Design review of a minibinder against a Botrytis EthD domain-containing protein

The starting design was a helical minibinder of 65 residues, with its second helix lying across an EthD domain-containing protein from Botrytis and its first and third helices on either side. All structures and changes in binding described here are predictions of a computational model, not experimental observations.

Target sequence, possibly a single domain of the protein: MSPQLEKVLKLTSFRYKRPEYSDKEFHDFCTDHGLKAAKIQQRHGALKIAQYHTPPACKKLLTDMIPFALQPGWALEEHDLMVQVWVRTTNDMAAIFTDPEFQMLVGGSTPEVQDKAHITAGWEEVFVEDNKIVECPFPPYEERSAVGAGSALFGLDKIAEGTKI

Starting binder sequence: MEELEELMFEAHESGSPEVALLAGQFYFAFNQAKNRGDYKKAEKILERAIKILRKEIKEVEEAQQ

Co-folded model of the target and the binder:
Amino acid sequence: MSPQLEKVLKLTSFRYKRPEYSDKEFHDFCTDHGLKAAKIQQRHGALKIAQYHTPPACKKLLTDMIPFALQPGWALEEHDLMVQVWVRTTNDMAAIFTDPEFQMLVGGSTPEVQDKAHITAGWEEVFVEDNKIVECPFPPYEERSAVGAGSALFGLDKIAEGTKI
Amino acid sequence: MEELEELMFEAHESGSPEVALLAGQFYFAFNQAKNRGDYKKAEKILERAIKILRKEIKEVEEAQQ
């Protein structure tokens, strides 16, 4: 069986520590919480789930040990955690977000984490893996940007209006 | 609170992904208000969530007749 490139949808969220908590408290919580969430996401077909932890100590590594990576006019990102989920389609993502166990876990009391969050969606292109150039063709932008599209699922205006207080 | 959690499962079981998402968003908003210490707002969100979810679930069930 020959390996095949699979088009995947990647969702990335950026999370922020509340100042009342230590970096250790926040990042230990994030790991524990992520392990619990991963079980739910996996059963709905998540292909990969990863956390990228960026506390001040790691940001200090950038400024102290590799300052040349911060070019003129660039800024350090302020997020403390990035959560990354890879799924095949928006339907898989919908199955995750409609699962009440997931909703209770992710939407439950998380005093370590700010309400502030940023979220992105997109695709991933890998050029080097395990110190090897990845030799693969990249289709036109129009095809790449359509990654993960599923059926139209939501009346988004109704949902947004229902939660306004 | 236990009522909202029960309605989240009922919303999921209704078969409407839209109502299930709405339930999750109410749960999220309630806990965010509570985490900020805005308990008055959290109570208002909870009351609204219960009222709206009961109505939406009933509407989905009636449409399946």

On binder helix 1, E5, M8, F9 and H12 covered the target stretch from T98 to M104. On helix 2, L21 nestled among target F97, T98, F154 and I159, while Y27 lay over Q103, M104, G107 and G108. Farther along, binder N31 hydrogen-bonded to the backbone of target G107, and binder R36 formed a salt bridge with target D115. Helix 3 reached target K158 and I165. Each variant was made from, and compared with, the best design at that point, called the parent. All substitutions are in the binder.

1. N35M replaced an asparagine on helix 2 that only grazed target R18 and the loop residues S109, T110 and P111. The variant ranked about level with the parent and was not kept. Methionine settled against S109 and T110, but nonpolar contact with this polar loop apparently offered little.

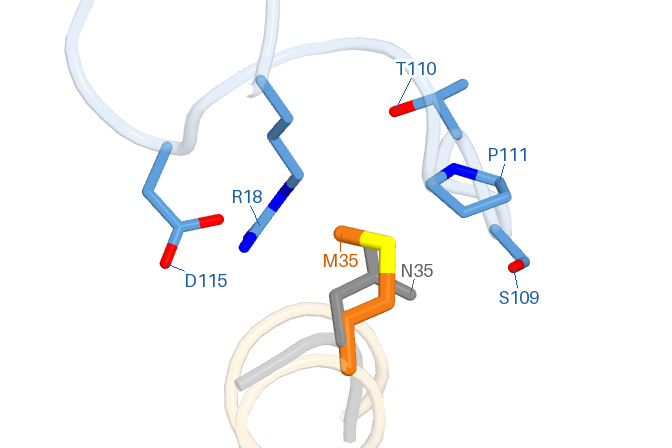
N35M beside target R18, S109, T110, P111 and D115, with the old side chain in gray, the new one in orange and target residues in blue. Only one of the repeated predictions is pictured each time, with dashes for its possible hydrogen bonds; the text counts only contacts that most of the models share.

2. G24S added a small side chain to the middle of helix 2, where glycine made only faint contact with target Q103. Predicted binding was far weaker, and the variant was dropped. No reliable pose emerged. The helix probably passes so close to the target here that even serine does not fit.

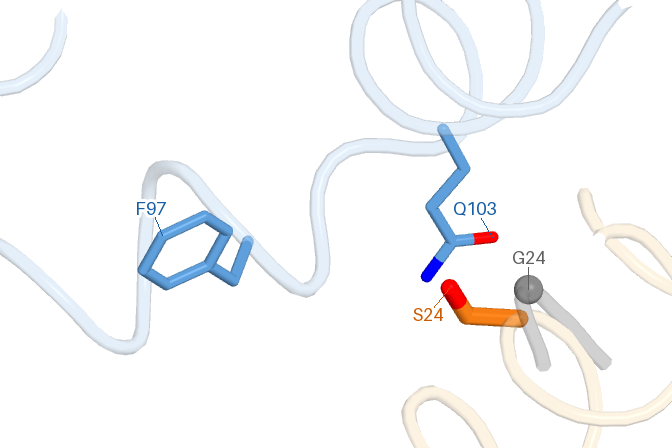
G24S with target F97 and Q103.

3. H12E/Q32K changed a helix 1 histidine resting on target T98 and P100, and a helix 2 glutamine resting on D115. The pair was inferior by the score and was set aside. E12 retained P100 but not T98, and K32 touched D115 without forming a salt bridge. Binder M8 gained P100, while L21, F26 and Y27 lost target F154, G162 and G108, respectively. The central helix may have loosened, though neither substitution could be singled out.

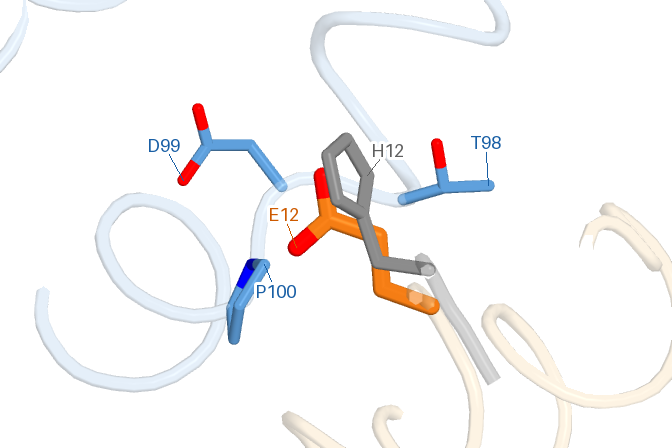
H12E with target T98, D99 and P100.

4. E18Q removed the charge from a residue near the start of helix 2 that lay against target F154. The score was essentially unchanged, and the parent stayed. Q18 merely brushed target L153 and I159, suggesting that neither the charge nor this contact with F154 contributed much.

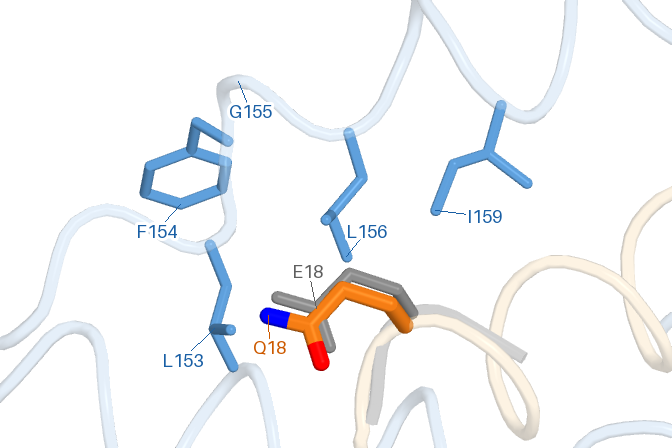
E18Q with target L153, F154, G155, L156 and I159.

5. N35D put an acid in place of the asparagine at the edge of the target's S109 to P111 loop. This variant ranked better and became the parent. D35 lay against S109 and hydrogen-bonded to it and to the backbone of T110, although binder Y27 lost contact with target Q103. A carboxylate is a strong acceptor for hydroxyl and backbone NH groups, which plausibly explains why it helped where methionine had not. The positive charge of nearby target R18 may also have suited it.

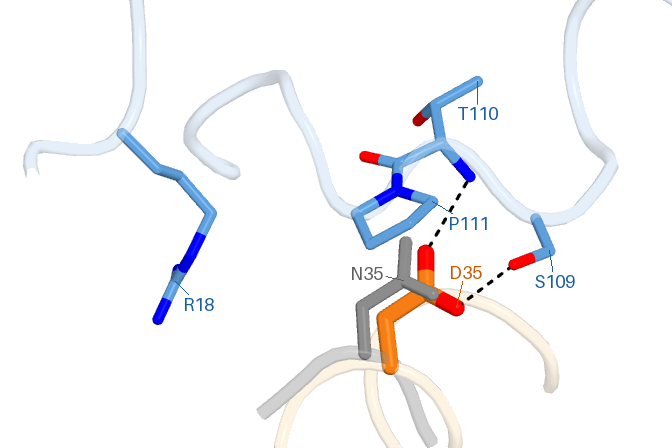
N35D with target R18, S109, T110 and P111.

6. P17Y exchanged a proline at the start of helix 2, scarcely in contact with target T98, for a large aromatic residue. Predicted binding stayed about the same, so it was not adopted. Tyrosine reached target A94 and T98, showing that the model had room for bulk here but did not reward this extra contact.

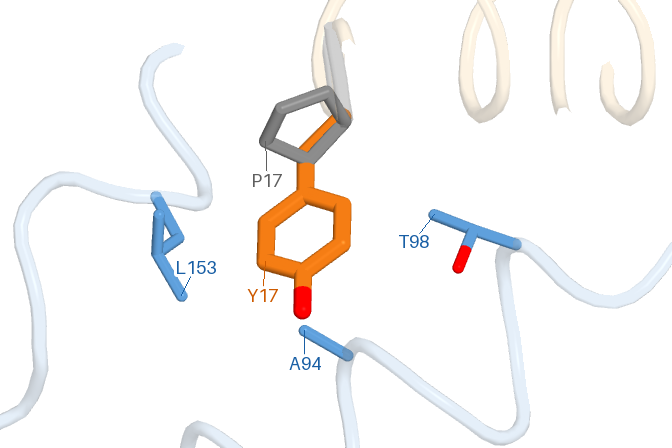
P17Y with target A94, T98 and L153.

7. F9Y/P17V added a hydroxyl to the helix 1 ring that now covered target P100, E101 and M104, and replaced the same proline near T98 with valine. The variant was superior by the score, and both substitutions were carried forward. Y9 kept P100 and M104 but not E101, V17 met target F154, and binder R48 lost a hydrogen bond to the backbone of target K164. The nonpolar contact with F154 may have helped, or tyrosine may have suited the edge of the interface, but neither substitution was tested alone.

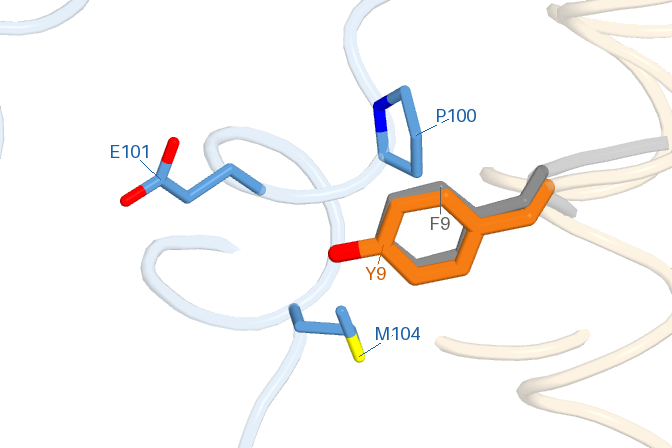
F9Y with target P100, E101 and M104.

8. G24D/F28D introduced aspartates on successive turns of helix 2, at the glycine near target Q103 and the phenylalanine lying on G107. It ranked far worse and was discarded. The model could not place it with confidence. Crowding at position 24 would fit the G24S result, and burying charges without partners could have added to the cost.

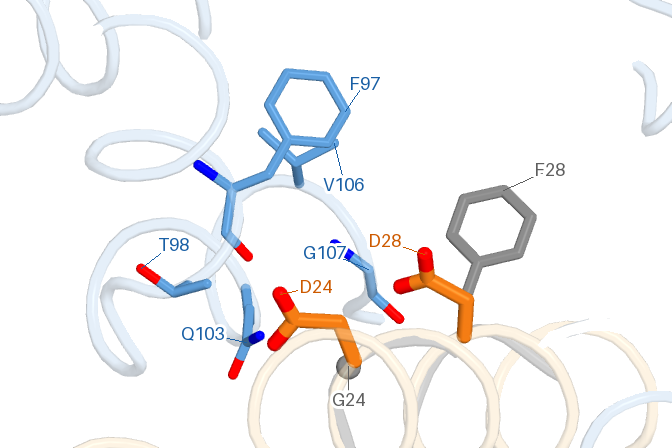
G24D/F28D laid onto the earlier design's pose, with target F97, T98, Q103, V106 and G107.

9. A20S added a hydroxyl to a helix 2 alanine that sat against target T98 and hydrogen-bonded through its backbone to Q103. The variant was on a par with the parent, which was retained. Serine preserved both interactions and added none, so either small residue seemed to serve.

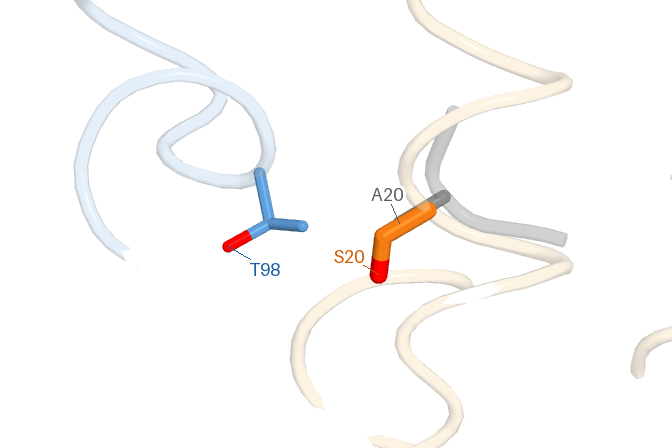
A20S with target T98.

10. M8L/A20S/F28A combined that serine substitution beside target T98 with changes to the helix 1 methionine on Q103 and M104 and the phenylalanine on G107. Predicted binding was stronger, and the variant became the parent with all three. L8 and S20 kept their predecessors' contacts, while A28 hardly reached G107. Since A20S alone had been neutral, the gain more likely came from the other two. Leucine may have provided the same packing with a less flexible side chain, or alanine may have let helix 2 sit more comfortably.

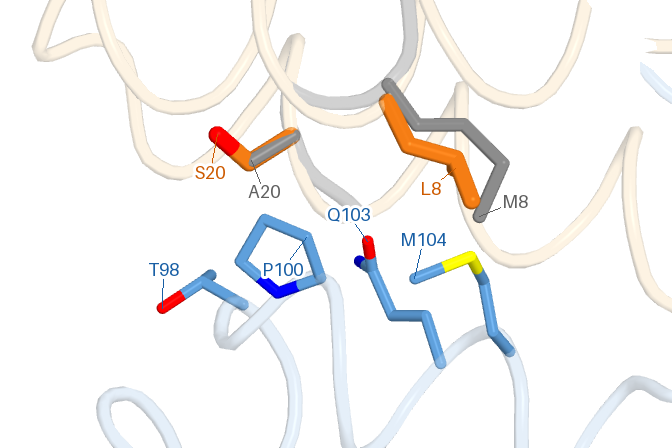
M8L and A20S with target T98, P100, Q103 and M104.

11. Y27S/I45F shrank the tyrosine spanning target Q103, M104 and G107, and enlarged the helix 3 isoleucine on I165. The result was far inferior by the score and was rejected. S27 kept only a trace of contact with G107, and binder L8 lost M104, whereas F45 touched both T163 and I165. Uncovering the surface around M104 was the likelier cause, although F45 could have contributed.

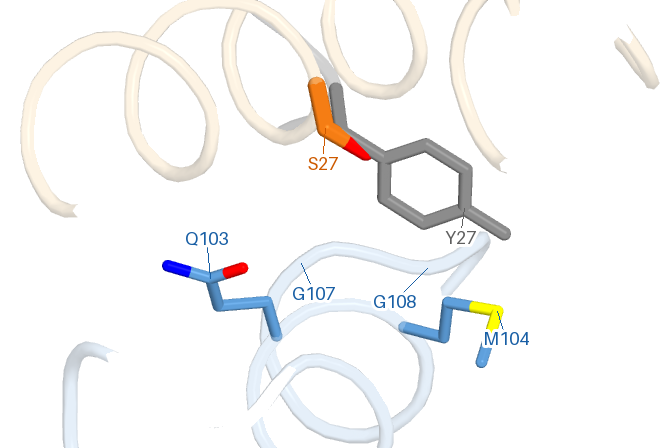
Y27S with target Q103, M104, G107 and G108.

12. H12K/G24L/D35L altered the histidine, which in this parent lay on target P100 and hydrogen-bonded to the T98 backbone, the glycine near Q103, and the aspartate bonded to S109 and T110. Predicted binding was much weaker, leaving the parent in place. No dependable pose was found. Leucine at position 24 could have been enough, given the serine result, but leucine at 35 also could not make the loop hydrogen bonds.

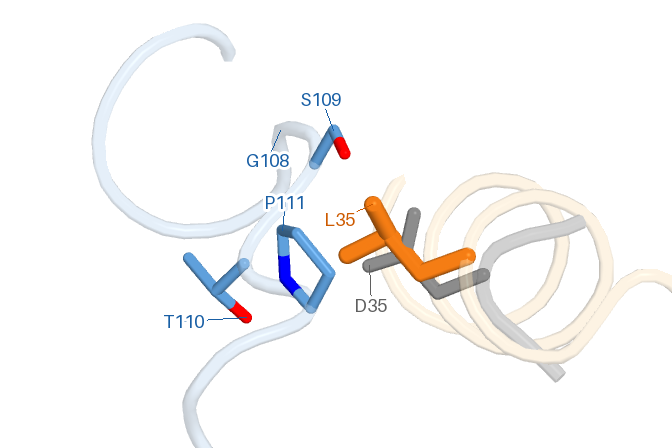
D35L laid onto the earlier design's pose, with target G108, S109, T110 and P111.

13. H12I/A28Y replaced the histidine on target T98 and P100 with a branched nonpolar residue, and the alanine just short of G107 with tyrosine. This ranked far worse and was not pursued. Its binding position was uncertain, so contacts could not explain the result. Isoleucine cannot supply histidine's side-chain hydrogen bond, and tyrosine may have crowded the target, although earlier parents had accommodated phenylalanine there.

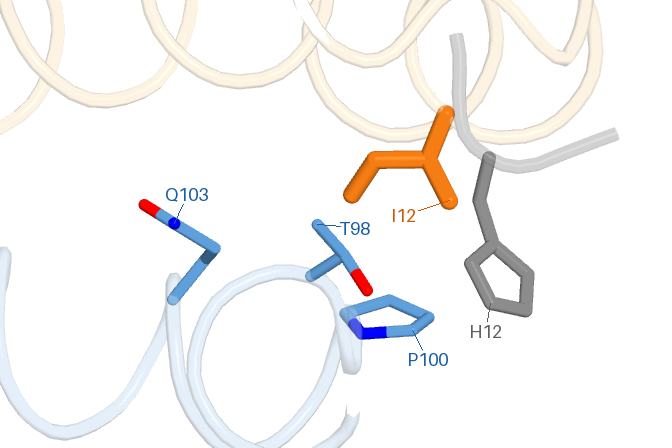
H12I with target T98, P100 and Q103.

14. L8H/Q25N/A28V changed the leucine on target Q103 and M104, the helix 2 glutamine on I159 and T163, and the alanine near G107. The variant was inferior by the score and was not kept. H8 added P100, the shorter N25 lost I159, and V28 still only skimmed G107. Binder S20 gained hydrogen bonds to target Q103 and the T98 backbone, while Y27 traded Q103 for G108. The new bonds evidently did not offset the costs, perhaps poorer cover of I159 or a polar ring beside M104.

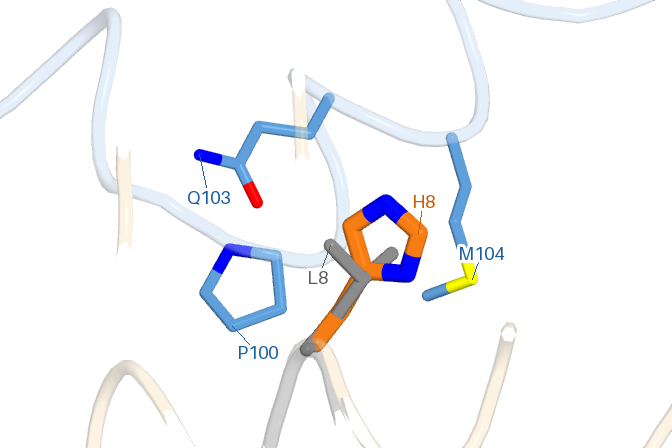
L8H with target P100, Q103 and M104.

15. L8E/F26M/I45V affected all three helices: the leucine on target Q103 and M104, the phenylalanine on G162 and T163, and the isoleucine on I165. Predicted binding was far weaker, and the parent stood. The model gave no trustworthy complex. A charge beside M104 and smaller side chains against the target's C-terminal segment may have weakened both flanks at once.

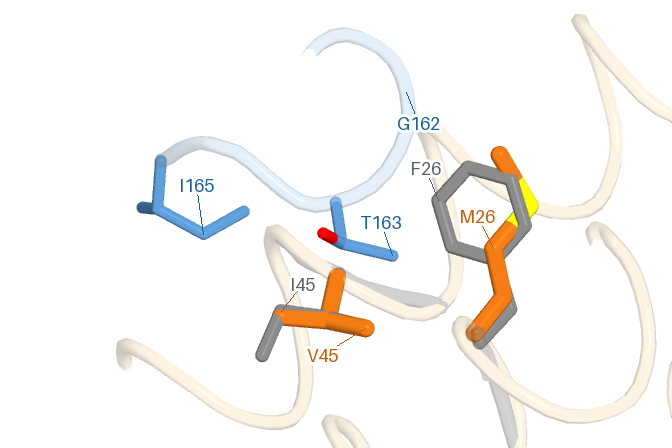
F26M and I45V laid onto the earlier design's pose, with target G162, T163 and I165.

16. H12L/Q32K/I45N replaced the histidine on target T98 and P100, the glutamine on D115 and the isoleucine on I165. It ranked much worse and was dropped. L12 touched T98 and P100 without the hydrogen bond, K32 again formed no salt bridge with D115, and N45 had no consistent target contact. Binder S20 lost its backbone bond to Q103, while E18 and N31 gained packing on target G155 and G107, respectively. The lost hydrogen bonds and the uncovered I165 were plausible causes that could not be separated.

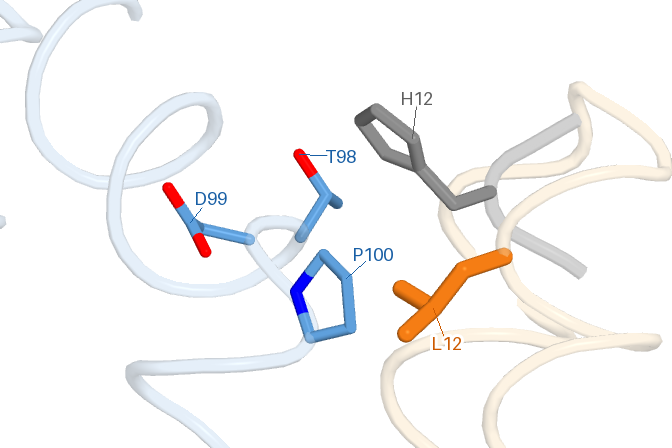
H12L with target T98, D99 and P100.

17. D35R reversed the charge of the residue that lay on target S109 and P111 and hydrogen-bonded to S109 and the T110 backbone. Predicted binding was weaker, so aspartate was retained. R35 bonded to the side chain and backbone of T110 and formed a salt bridge with D115, and binder L22 gained target K158. However, the S109 bond was gone and the arginine sat close to target R18. That loss and the repulsion between like charges probably outweighed the salt bridge.

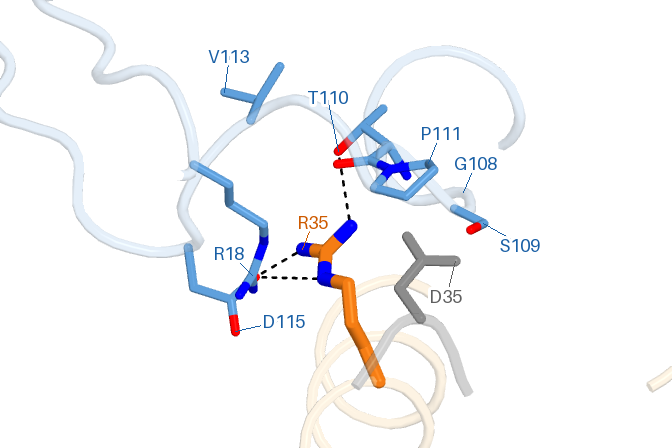
D35R with target R18, G108, S109, T110, P111, V113 and D115.

18. A28F/D35N restored the starting residues at the alanine near target G107 and the aspartate bonded to S109 and T110. The variant ranked worse and was set aside. F28 lay on V106 and G107, but N35 made no hydrogen bonds and only grazed the loop. Binder N31 and I45 gained packing on target G107 and T163, respectively, and F26 lost G162. The result agreed with the earlier benefit of N35D, leaving the separate effect of position 28 unresolved.

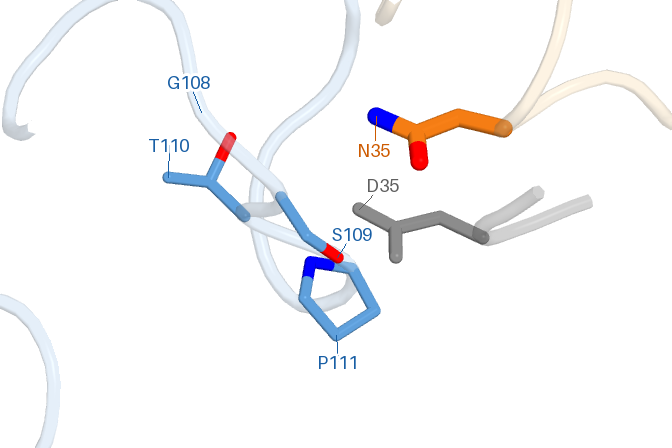
D35N with target G108, S109, T110 and P111.

19. L8K/E18M/Y27Q changed the leucine on target Q103 and M104, the glutamate on F154, and the tyrosine across Q103, M104 and G107. It was far inferior by the score, and the parent remained. No convincing pose was obtained. Position 18 had tolerated glutamine, so the more likely problem was placing flexible polar side chains at 8 and 27, around target M104.

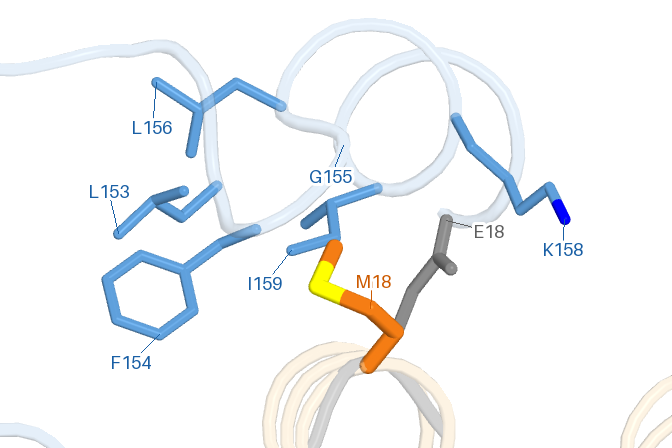
E18M laid onto the earlier design's pose, with target L153, F154, G155, L156, K158 and I159.

The best design overall was variant 10, which carried M8L/F9Y/P17V/A20S/F28A/N35D. It ranked far better than the starting design, and its interface was predicted with confidence.

Final binder sequence: MEELEELLYEAHESGSVEVSLLAGQFYAAFNQAKDRGDYKKAEKILERAIKILRKEIKEVEEAQQ

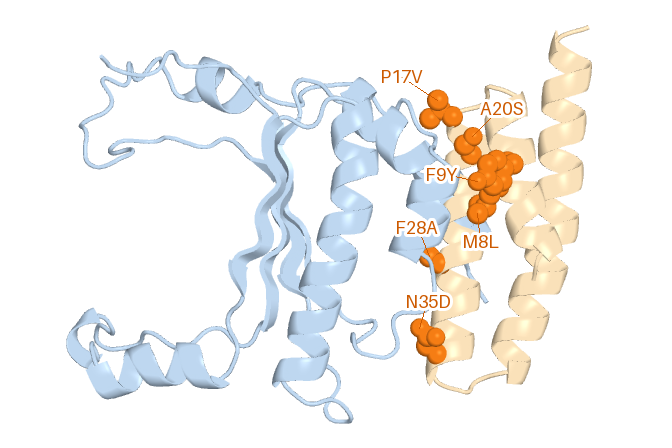
The whole final complex, with the target in pale blue, the binder in pale orange and the side chains that differ from the start as orange spheres.

For this target, the predictions favor a closely seated central helix with glycine at binder position 24 and aspartate at 35, where a short acid can hydrogen-bond to target S109 and T110. These preferences have the clearest support, since single substitutions tested them. Binder L21 on target F97, T98, F154 and I159, N31 at the G107 backbone and R36 at D115 also carried the modelled interface, but were never varied.

With less certainty, because the evidence came from combined substitutions, the predictions favor nonpolar and aromatic cover over target P100 to M104 from binder L8, Y9 and Y27, with H12 bonding to the T98 backbone. On the other flank, they favor V17 against target F154, and Q25, F26 and I45 along I159 to I165. Position 20 accepted alanine or serine, position 18 accepted glutamate or glutamine, and alanine was sufficient at 28. The changes the predictions argue against are a side chain at 24, a positive charge at 35 near target R18, and probably polar replacements at 8, 27 or 45 or the loss of histidine at 12.